Side-chain changes in a nanobody against a Chitinophaga DUF7674 protein

The binder covers a mostly helical surface on a DUF7674 domain-containing protein from Chitinophaga. Two helical stretches and the short loop between them present a mixture of hydrophobic side chains, polar groups and charges. The binder is a nanobody of 115 residues. All structures and effects on binding described here are computed, and none has been measured.

Target sequence: MINQYEVPALIEDTVPVLRKALHQFPAVFHIYETVTCLSNYTLQQLRERHYSRAMPCLQLAGRLYERGNAVVKSAIEAHFLPALSAIPVADAVNRIKLYSLIPASLYNQFIQQQLSGHTQINPQ

Starting nanobody: QLQLVESGGGLVQAGGSMRLSCAASRNIDDDIVGWHRQAPGKQRELVAKIGGGRTDYADSVKGRFTISRDNTKNTVYLQMNSLKVEDTAVYYCAAFDSDREASYWGQGTQVTVSS

The predicted pose of the binder on its target:
């Protein structure tokens, strides 16, 4: 089980370009800001269609969600998944590509967020 | 509209193999299709998905389960090998149509793994 104190090192090992950003604050004590650093980078790569750069980030987030403790899981739900759900993808081909990259461990929560917000057809 | 029909479930001994099929009522090449399972008292979980030229698996089934697609038959398969008692669940096929942002679900098929 992965604890929140391990997360900054896991991010640095997986995404070395984020080392400088994670060294701007005491990341081991700030799990939400640490996860936000990963999510902002991941979102940027997806928006620019850099799927090869985004994929390791998504896989790491998936592993953190599947193997993380309650604190780590909560950080992924609160600070990583909403960023993915906010990506505006008008093109069907790129939408299918994006959804195919989402790890199995995150996929149900991601789809639930995509479908939430309107539970009735034709209210009144 | 998309209809999904699962088949191939049943009783199997631990260590055995089973293949589930999910037949679709239309072409599903552009959909993300997944196999989900729900054990008694547990939340439903995605165990495998296929689409956009990629496959992905939950850690609990990686190396044992294989999702595949036969586009000529509009069918998605789940090959389950080295089955364990903890694989006992109702298995559901689901497709996500990214154009409509809608999910379509089958009725489910029971898989029971006996020791």
């Amino acid at each position: 089980m992965i604890n929140q104190y391990e997360v900054p090192a896991l991010i640095e090992d997986t995404v070395p370009v984020l080392r400088k950003a994670l060294h701007q604050f005491p990341a081991v004590f700030h799990i939400y800001e640490t996860v936000t650093c990963l999510s902002n980078y991941t979102l940027q790569q997806l928006r620019e269609r850099h799927y090869s750069r985004a994929m390791p980030c998504l896989q790491l987030a998936g592993r953190l969600y599947e193997r993380g403790n309650a604190v780590v899981k909560s950080a992924i739900e609160a600070h990583f998944l909403p960023a993915l759900s906010a990506i505006p993808v008008a093109d069907a081909v790129n939408r299918i590509k994006l959804y195919s990259l989402i790890p199995a461990s995150l996929y149900n929560q991601f789809i639930q967020q995509q479908l939430s917000g309107h539970t009735q057809i034709n209210p009144q | 509209q998309l209809q999904l029909v699962e088949s191939g479930g049943g009783l199997v001994q631990a260590g055995g193999s089973m293949r589930l099929s999910c037949a679709a009522s239309r072409n599903i090449d552009d959909d993300i299709v997944g196999w989900h399972r729900q054990a008694p008292g547990k939340q439903r979980e995605l165990v495998a998905k296929i689409g956009g030229g990629r496959t992905d698996y939950a850690d609990s089934v990686k190396g044992r389960f294989t999702i595949s697609r036969d586009n000529t038959k509009n069918t998605v398969y789940l090959q389950m090998n080295s089955l364990k008692v903890e694989d006992t669940a109702v298995y559901y096929c689901a497709a996500f149509d990214s154009d409509r942002e809608a999910s379509y679900w089958g009725q489910g098929t029971q898989v029971t793994v006996s020791s």

Residues are numbered sequentially along each chain, without an antibody numbering scheme. In the starting model, the binder's Ile32 in CDR1 and Phe96 in CDR3 lie against target Tyr99. From CDR2, Lys49 and Asp56 form hydrogen bonds with the target's backbone, while binder Asp59 and Asp99 form salt bridges with target Arg67 and Arg95, respectively. Each variant is made from, and compared with, the best design so far, called the template.

The first variant combines S98V and E101I in CDR3, and predicted affinity increases. Val98 keeps the serine's backbone hydrogen bond to target Arg95 and its contact with Tyr99, and also reaches Ile96. Binder Glu101 only skims the surface, whereas isoleucine settles against target Gln114 and His118. Both branched, nonpolar side chains plausibly bury more surface, though their contributions cannot be separated here. This variant becomes the template.

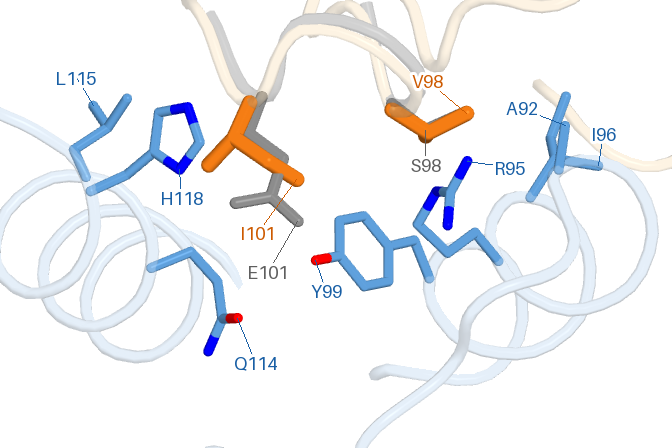
S98V and E101I are shown with old side chains in gray, new ones in orange and target residues, including Arg95, Ile96, Gln114 and His118, in blue. Here and below, any dashes link polar atoms that lie close in one sampled model; only those that persist from model to model count as bonds in the text.

K49V, in CDR2, is predicted to diminish binding sharply. The lysine lies along target Tyr107 and donates hydrogen bonds to the backbone of Ser100 and Ile102. Valine has neither the reach nor the amino group to do this, which probably explains the loss. The variant cannot be placed reliably on the target, so its contacts are unknown.

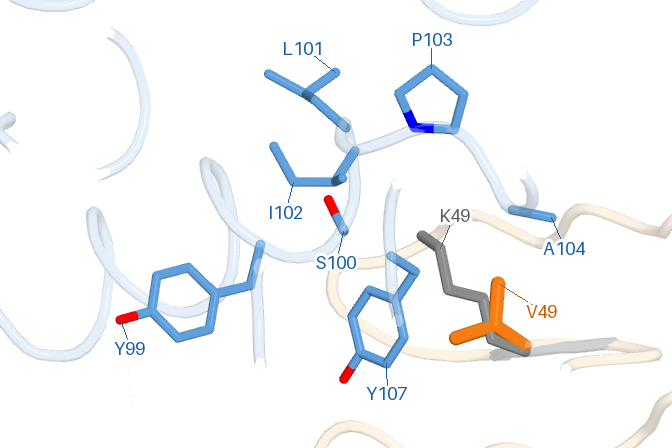
K49V is laid onto the template's pose near target Ser100, Ile102 and Tyr107.

R100K, in CDR3, leaves predicted affinity about the same. Arginine and lysine each just graze target His118, so the change preserves a positive charge at a position with little part in the interface. The template keeps its arginine.

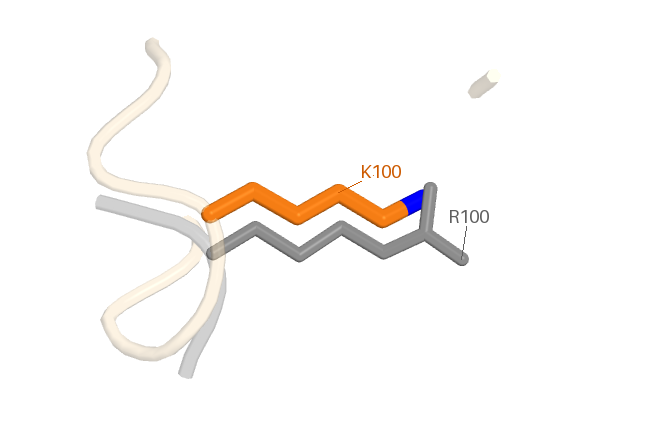
R100K is shown with no target residue close enough to draw.

Pairing R54T in CDR2 with I101V in CDR3 has a neutral predicted effect. Arg54 rests against target Met55, Ser100 and Leu101, and the shorter threonine trades these contacts for a hydrogen bond to the Ser100 backbone. Binder Val101 still meets target Gln114 and His118 and adds Leu115. Both changes may be harmless, or they may offset each other. Neither is carried forward.

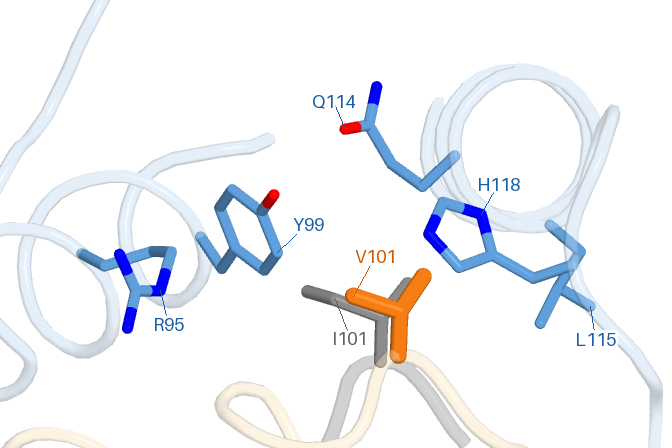
I101V is shown with target Arg95, Tyr99, Gln114, Leu115 and His118.

With D31I in CDR1, predicted binding is essentially unchanged. The aspartate brushes target Ile96, and the isoleucine finds no lasting partner. A hydrophobic side chain generally offers little unless there is a surface for it to cover, and this one is not retained.

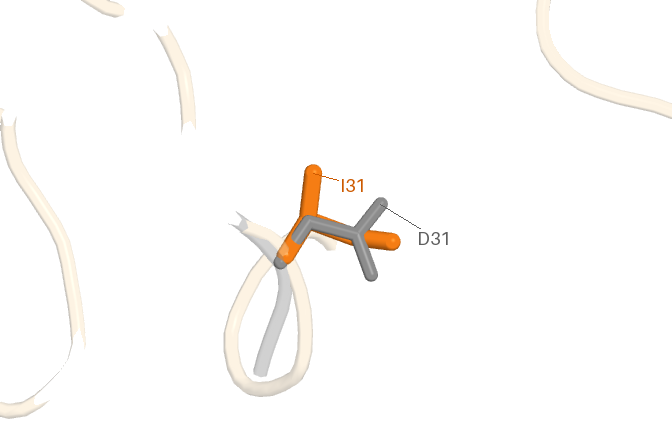
D31I is shown without target residues, as none lies near enough.

The CDR2 changes R54F and D56F together have a strongly negative predicted effect. Phe54 keeps the arginine's partners and adds target Lys97. Phe56 lies against target Met55 and Leu101, but the aspartate's hydrogen bond to the backbone of target Ala104 is gone. The aromatic contacts, and new bonds from the binder's backbone to target Ser100, may be too little to replace it, although the pair does not reveal which change is responsible.

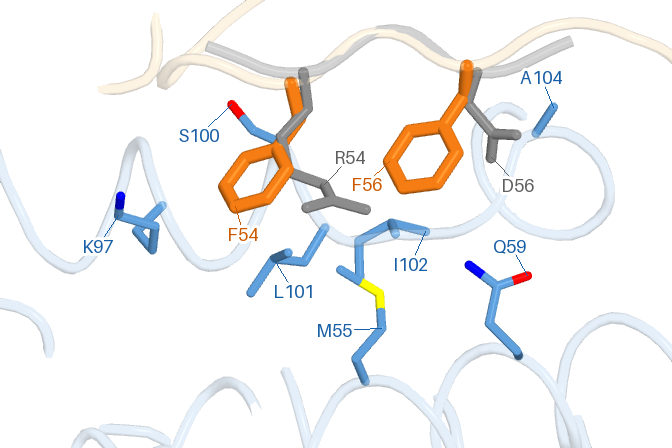
R54F and D56F appear among target residues including Met55, Lys97, Leu101 and Ala104.

When D56I is made alone, predicted affinity decreases steeply. The bond to target Ala104 disappears, isoleucine makes no stable contact in return, and the binder shifts, separating its Arg54 from target Met55 and its Phe96 from target Leu115. Read alongside the previous variant, this suggests that position 56 needs a hydrogen-bond acceptor for the target's backbone, which neither hydrophobic replacement supplies.

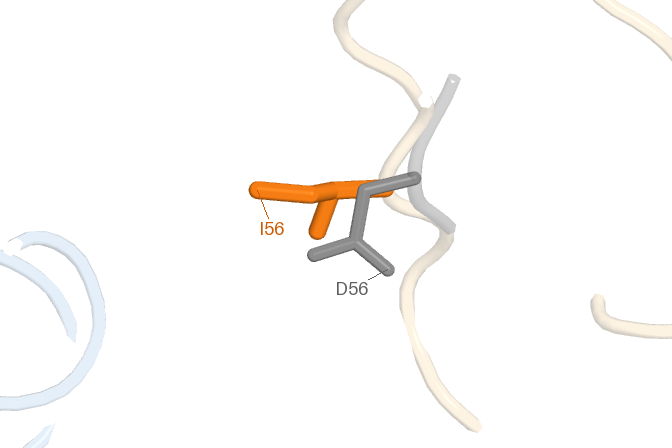
D56I is shown with the template laid onto the new pose and no target residue within drawing range.

D29W in CDR1 and G51S in CDR2 are jointly predicted to diminish binding. Tryptophan loses the aspartate's faint contact with target Ile96, and serine, like the glycine before it, meets the target only lightly around Ser100. Binder Ile32 also loses contact with target Ser100, and binder Arg54 with target Met55. The loops may be sitting differently, but the cost cannot be assigned to either change.

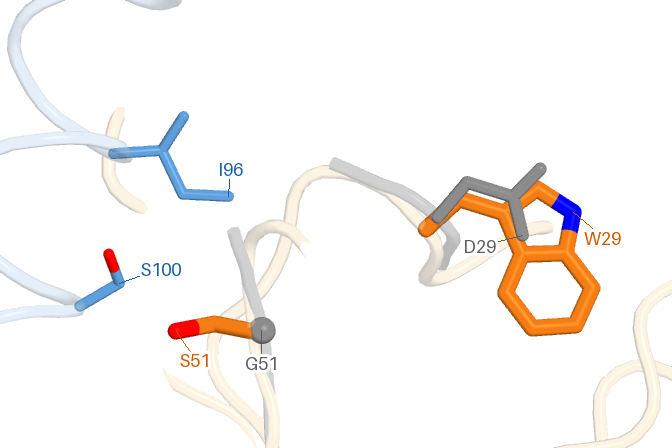
G51S and D29W are shown with target Ile96 and Ser100.

R100L makes no appreciable difference to predicted affinity, and the template stands. Leucine has the same marginal contact with target His118 as arginine. Since keeping the charge and removing it give similar results, this CDR3 position appears to be tolerant.

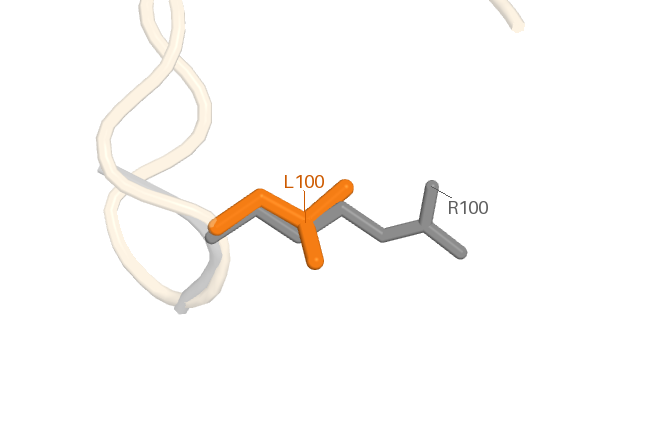
R100L is pictured with no target residue near enough to include.

For V33I in CDR1 with S103N in CDR3, the predicted effect is neutral. Neither valine nor isoleucine at position 33 engages the target consistently. Asparagine turns the serine's glancing contact with target Leu115 into a closer one, but that brings no net benefit in this pair, and both changes are set aside.

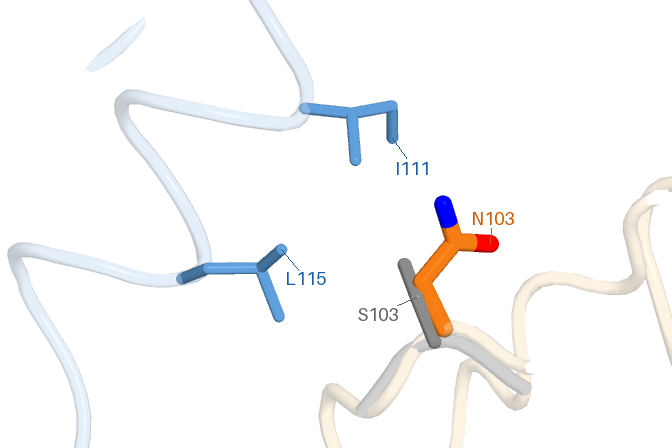
S103N is shown beside target Ile111 and Leu115.

Predicted affinity decreases with F96Y in CDR3. The phenylalanine sits against target Tyr99, Ile111 and Leu115, while tyrosine no longer meets Leu115. Binder Arg54 also parts from target Met55. The only chemical difference is a hydroxyl group, and a likely explanation is that this largely hydrophobic patch offers it little in exchange for the water it must shed.

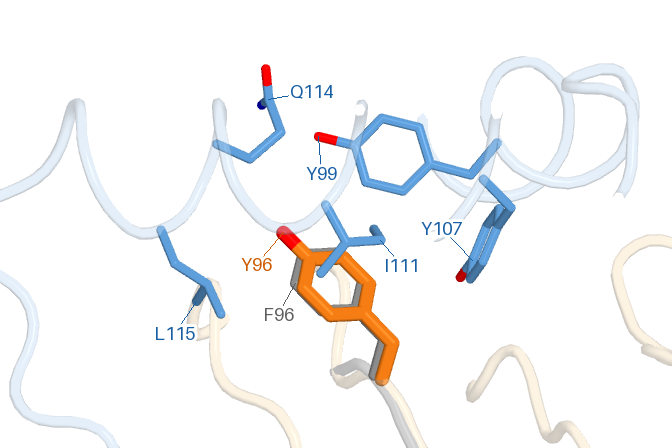
F96Y is shown among target Tyr99, Tyr107, Ile111, Gln114 and Leu115.

D30L, in CDR1, is predicted to boost binding. Where aspartate only brushes target Ile96, leucine rests against target Ala92. Binder Asp99 also gains contact with that alanine, and binder Asp59 gains a backbone hydrogen bond to target Glu66. Unlike isoleucine at neighbouring position 31, this leucine finds a nonpolar partner, which may explain the difference. D30L joins the template.

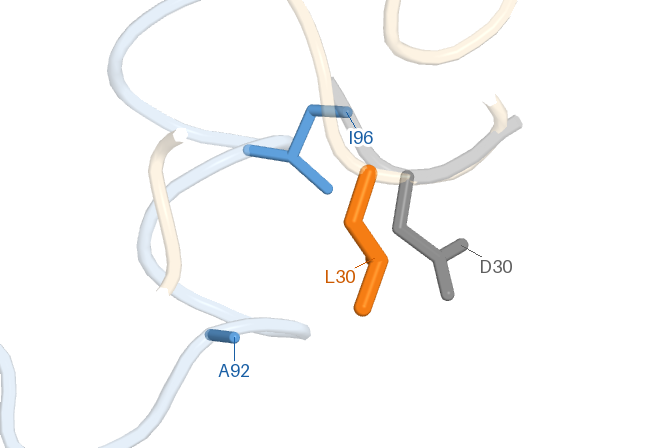
D30L is shown with target Ala92 and Ile96.

The predicted effect of G52D in CDR2 is positive. Glycine hardly reaches target Ile96 and Ser100, whereas aspartate lies against Ile96 and Lys97. It probably benefits from the added contact and from bringing a negative charge near the lysine, although no salt bridge is modelled. The template now carries G52D as well.

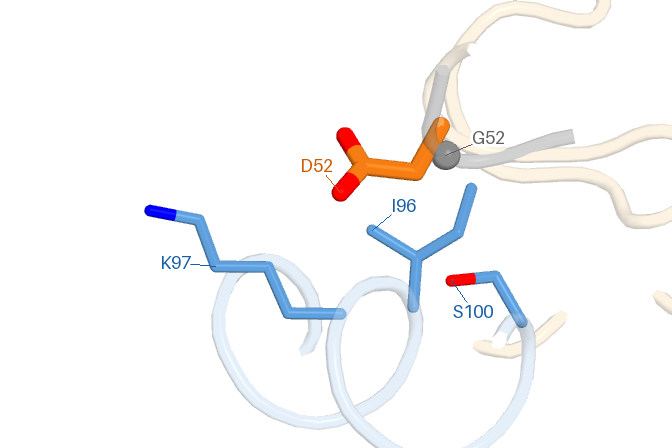
G52D is shown next to target Ile96, Lys97 and Ser100.

Combining L30F in CDR1 with K49L in CDR2 greatly decreases predicted affinity. No dependable model of the complex emerges, so the new contacts cannot be described. The changes replace the leucine that meets target Ala92 and the lysine that bonds to the backbone of target Ser100 and Ile102. Given K49V, losing the lysine could be enough, and the effect of L30F remains unknown.

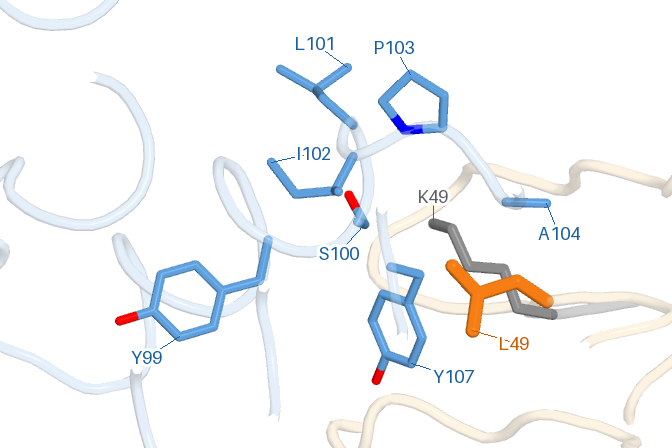
K49L is overlaid on the template's pose beside target Ser100, Ile102 and Tyr107.

I32L, in CDR1, leaves predicted binding roughly level. Leucine preserves the contacts with target Ile96, Tyr99 and Tyr107 and adds Ser100. The two side chains are alike in size and hydrophobicity, which seems to matter more here than where they branch. Isoleucine stays in the template.

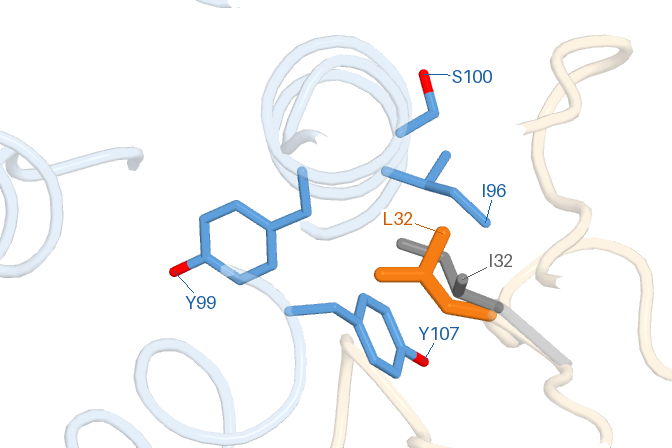
I32L is shown against target Ile96, Tyr99, Ser100 and Tyr107.

A58W, in CDR2, is predicted to diminish binding. Alanine only skims target Glu66 and Ala104, while tryptophan presses against both and reaches Ser105. These contacts do not explain the decline, and they show that covering more of the target need not improve a design.

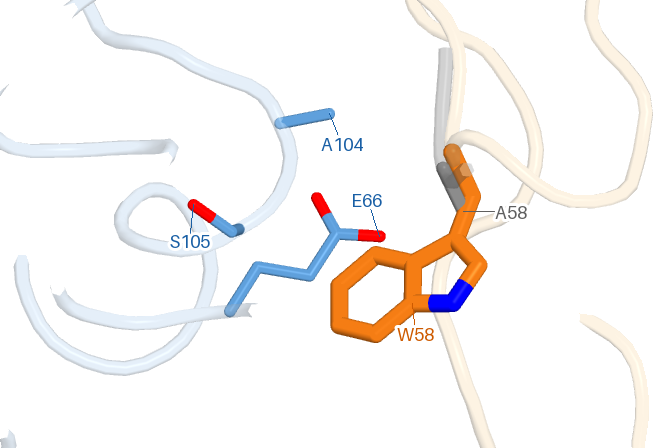
A58W is shown with target Glu66, Ala104 and Ser105.

R54T in CDR2 together with V98S in CDR3 has a negative predicted effect. Thr54 keeps contact with target Ser100 but gives up Leu101. Ser98 forms a hydrogen bond to target Arg95, yet lacks the valine's contacts with Ala92 and Ile96. Nearby, binder Leu30 exchanges target Ala92 for Ile96, and binder Asp52 loses its contact with that isoleucine. Because R54T is tolerated in an earlier pair, losing the valine is the likelier cause, though neither change is tested alone.

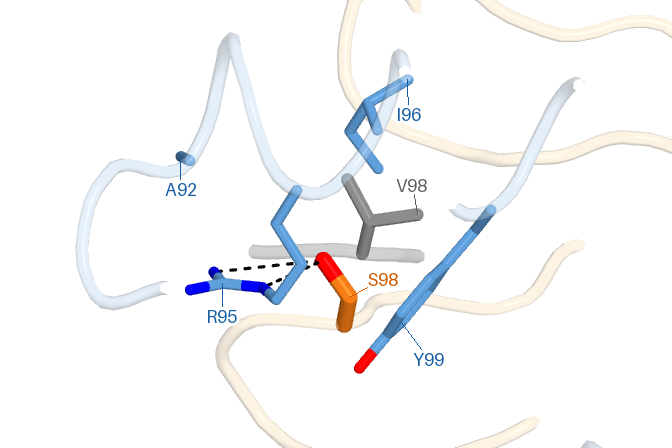
V98S is shown with target Ala92, Arg95, Ile96 and Tyr99.

With G51H in CDR2, predicted affinity decreases greatly. Glycine scarcely meets the target, while histidine contacts target Ile96, Tyr99 and Ser100 and bonds to the Ser100 backbone. However, binder Leu30, Ile32 and Asp52 lose their respective contacts with target Ala92, Ile96 and Lys97. The ring may be making room for itself at their expense. The decline in the variant containing G51S is also consistent with a preference for glycine here.

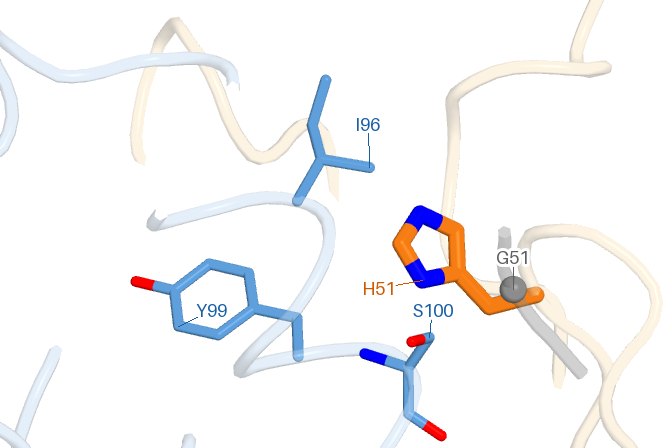
G51H is shown beside target Ile96, Tyr99 and Ser100.

The best design overall carries D30L, G52D, S98V and E101I. It is predicted to bind far better than the starting nanobody, and its interface is modelled with confidence.

Final nanobody: QLQLVESGGGLVQAGGSMRLSCAASRNIDLDIVGWHRQAPGKQRELVAKIGDGRTDYADSVKGRFTISRDNTKNTVYLQMNSLKVEDTAVYYCAAFDVDRIASYWGQGTQVTVSS

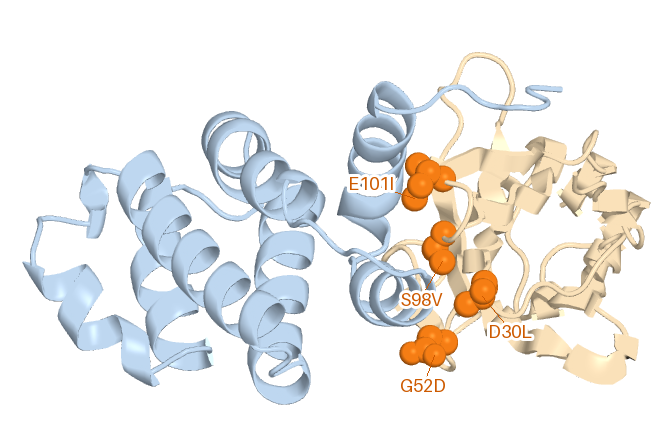
The whole final complex is shown with the target in pale blue, the binder in pale orange and the side chains that differ from the start as orange spheres.

The predictions favor a binder that pairs polar side chains with the backbone in and around the target's short loop. Binder Lys49 provides a long hydrogen-bond donor for target Ser100 and Ile102, and binder Asp56 provides an acceptor for target Ala104. Every variant that puts a hydrophobic residue at either position is predicted to bind far less well.

Around these anchors, the models prefer nonpolar side chains that reach the helices. Binder Phe96 covers target Tyr99, Ile111 and Leu115, and either isoleucine or leucine at binder position 32 suits target Ile96, Tyr99 and Tyr107. Binder Leu30 meets target Ala92. The binder's Val98 and Ile101 are favored as a pair, the first near target Ile96 and the second near Gln114 and His118. At binder position 52, beside target Lys97, aspartate is preferred to glycine.

The changes tried at binder positions 31, 33, 100 and 103 make little predicted difference. Beyond preserving the two polar anchors, the predictions favor keeping glycine at position 51 and avoiding a large ring at 58 or a hydroxyl on the ring at 96. Any added contact has to be weighed against the bonds and packing it displaces.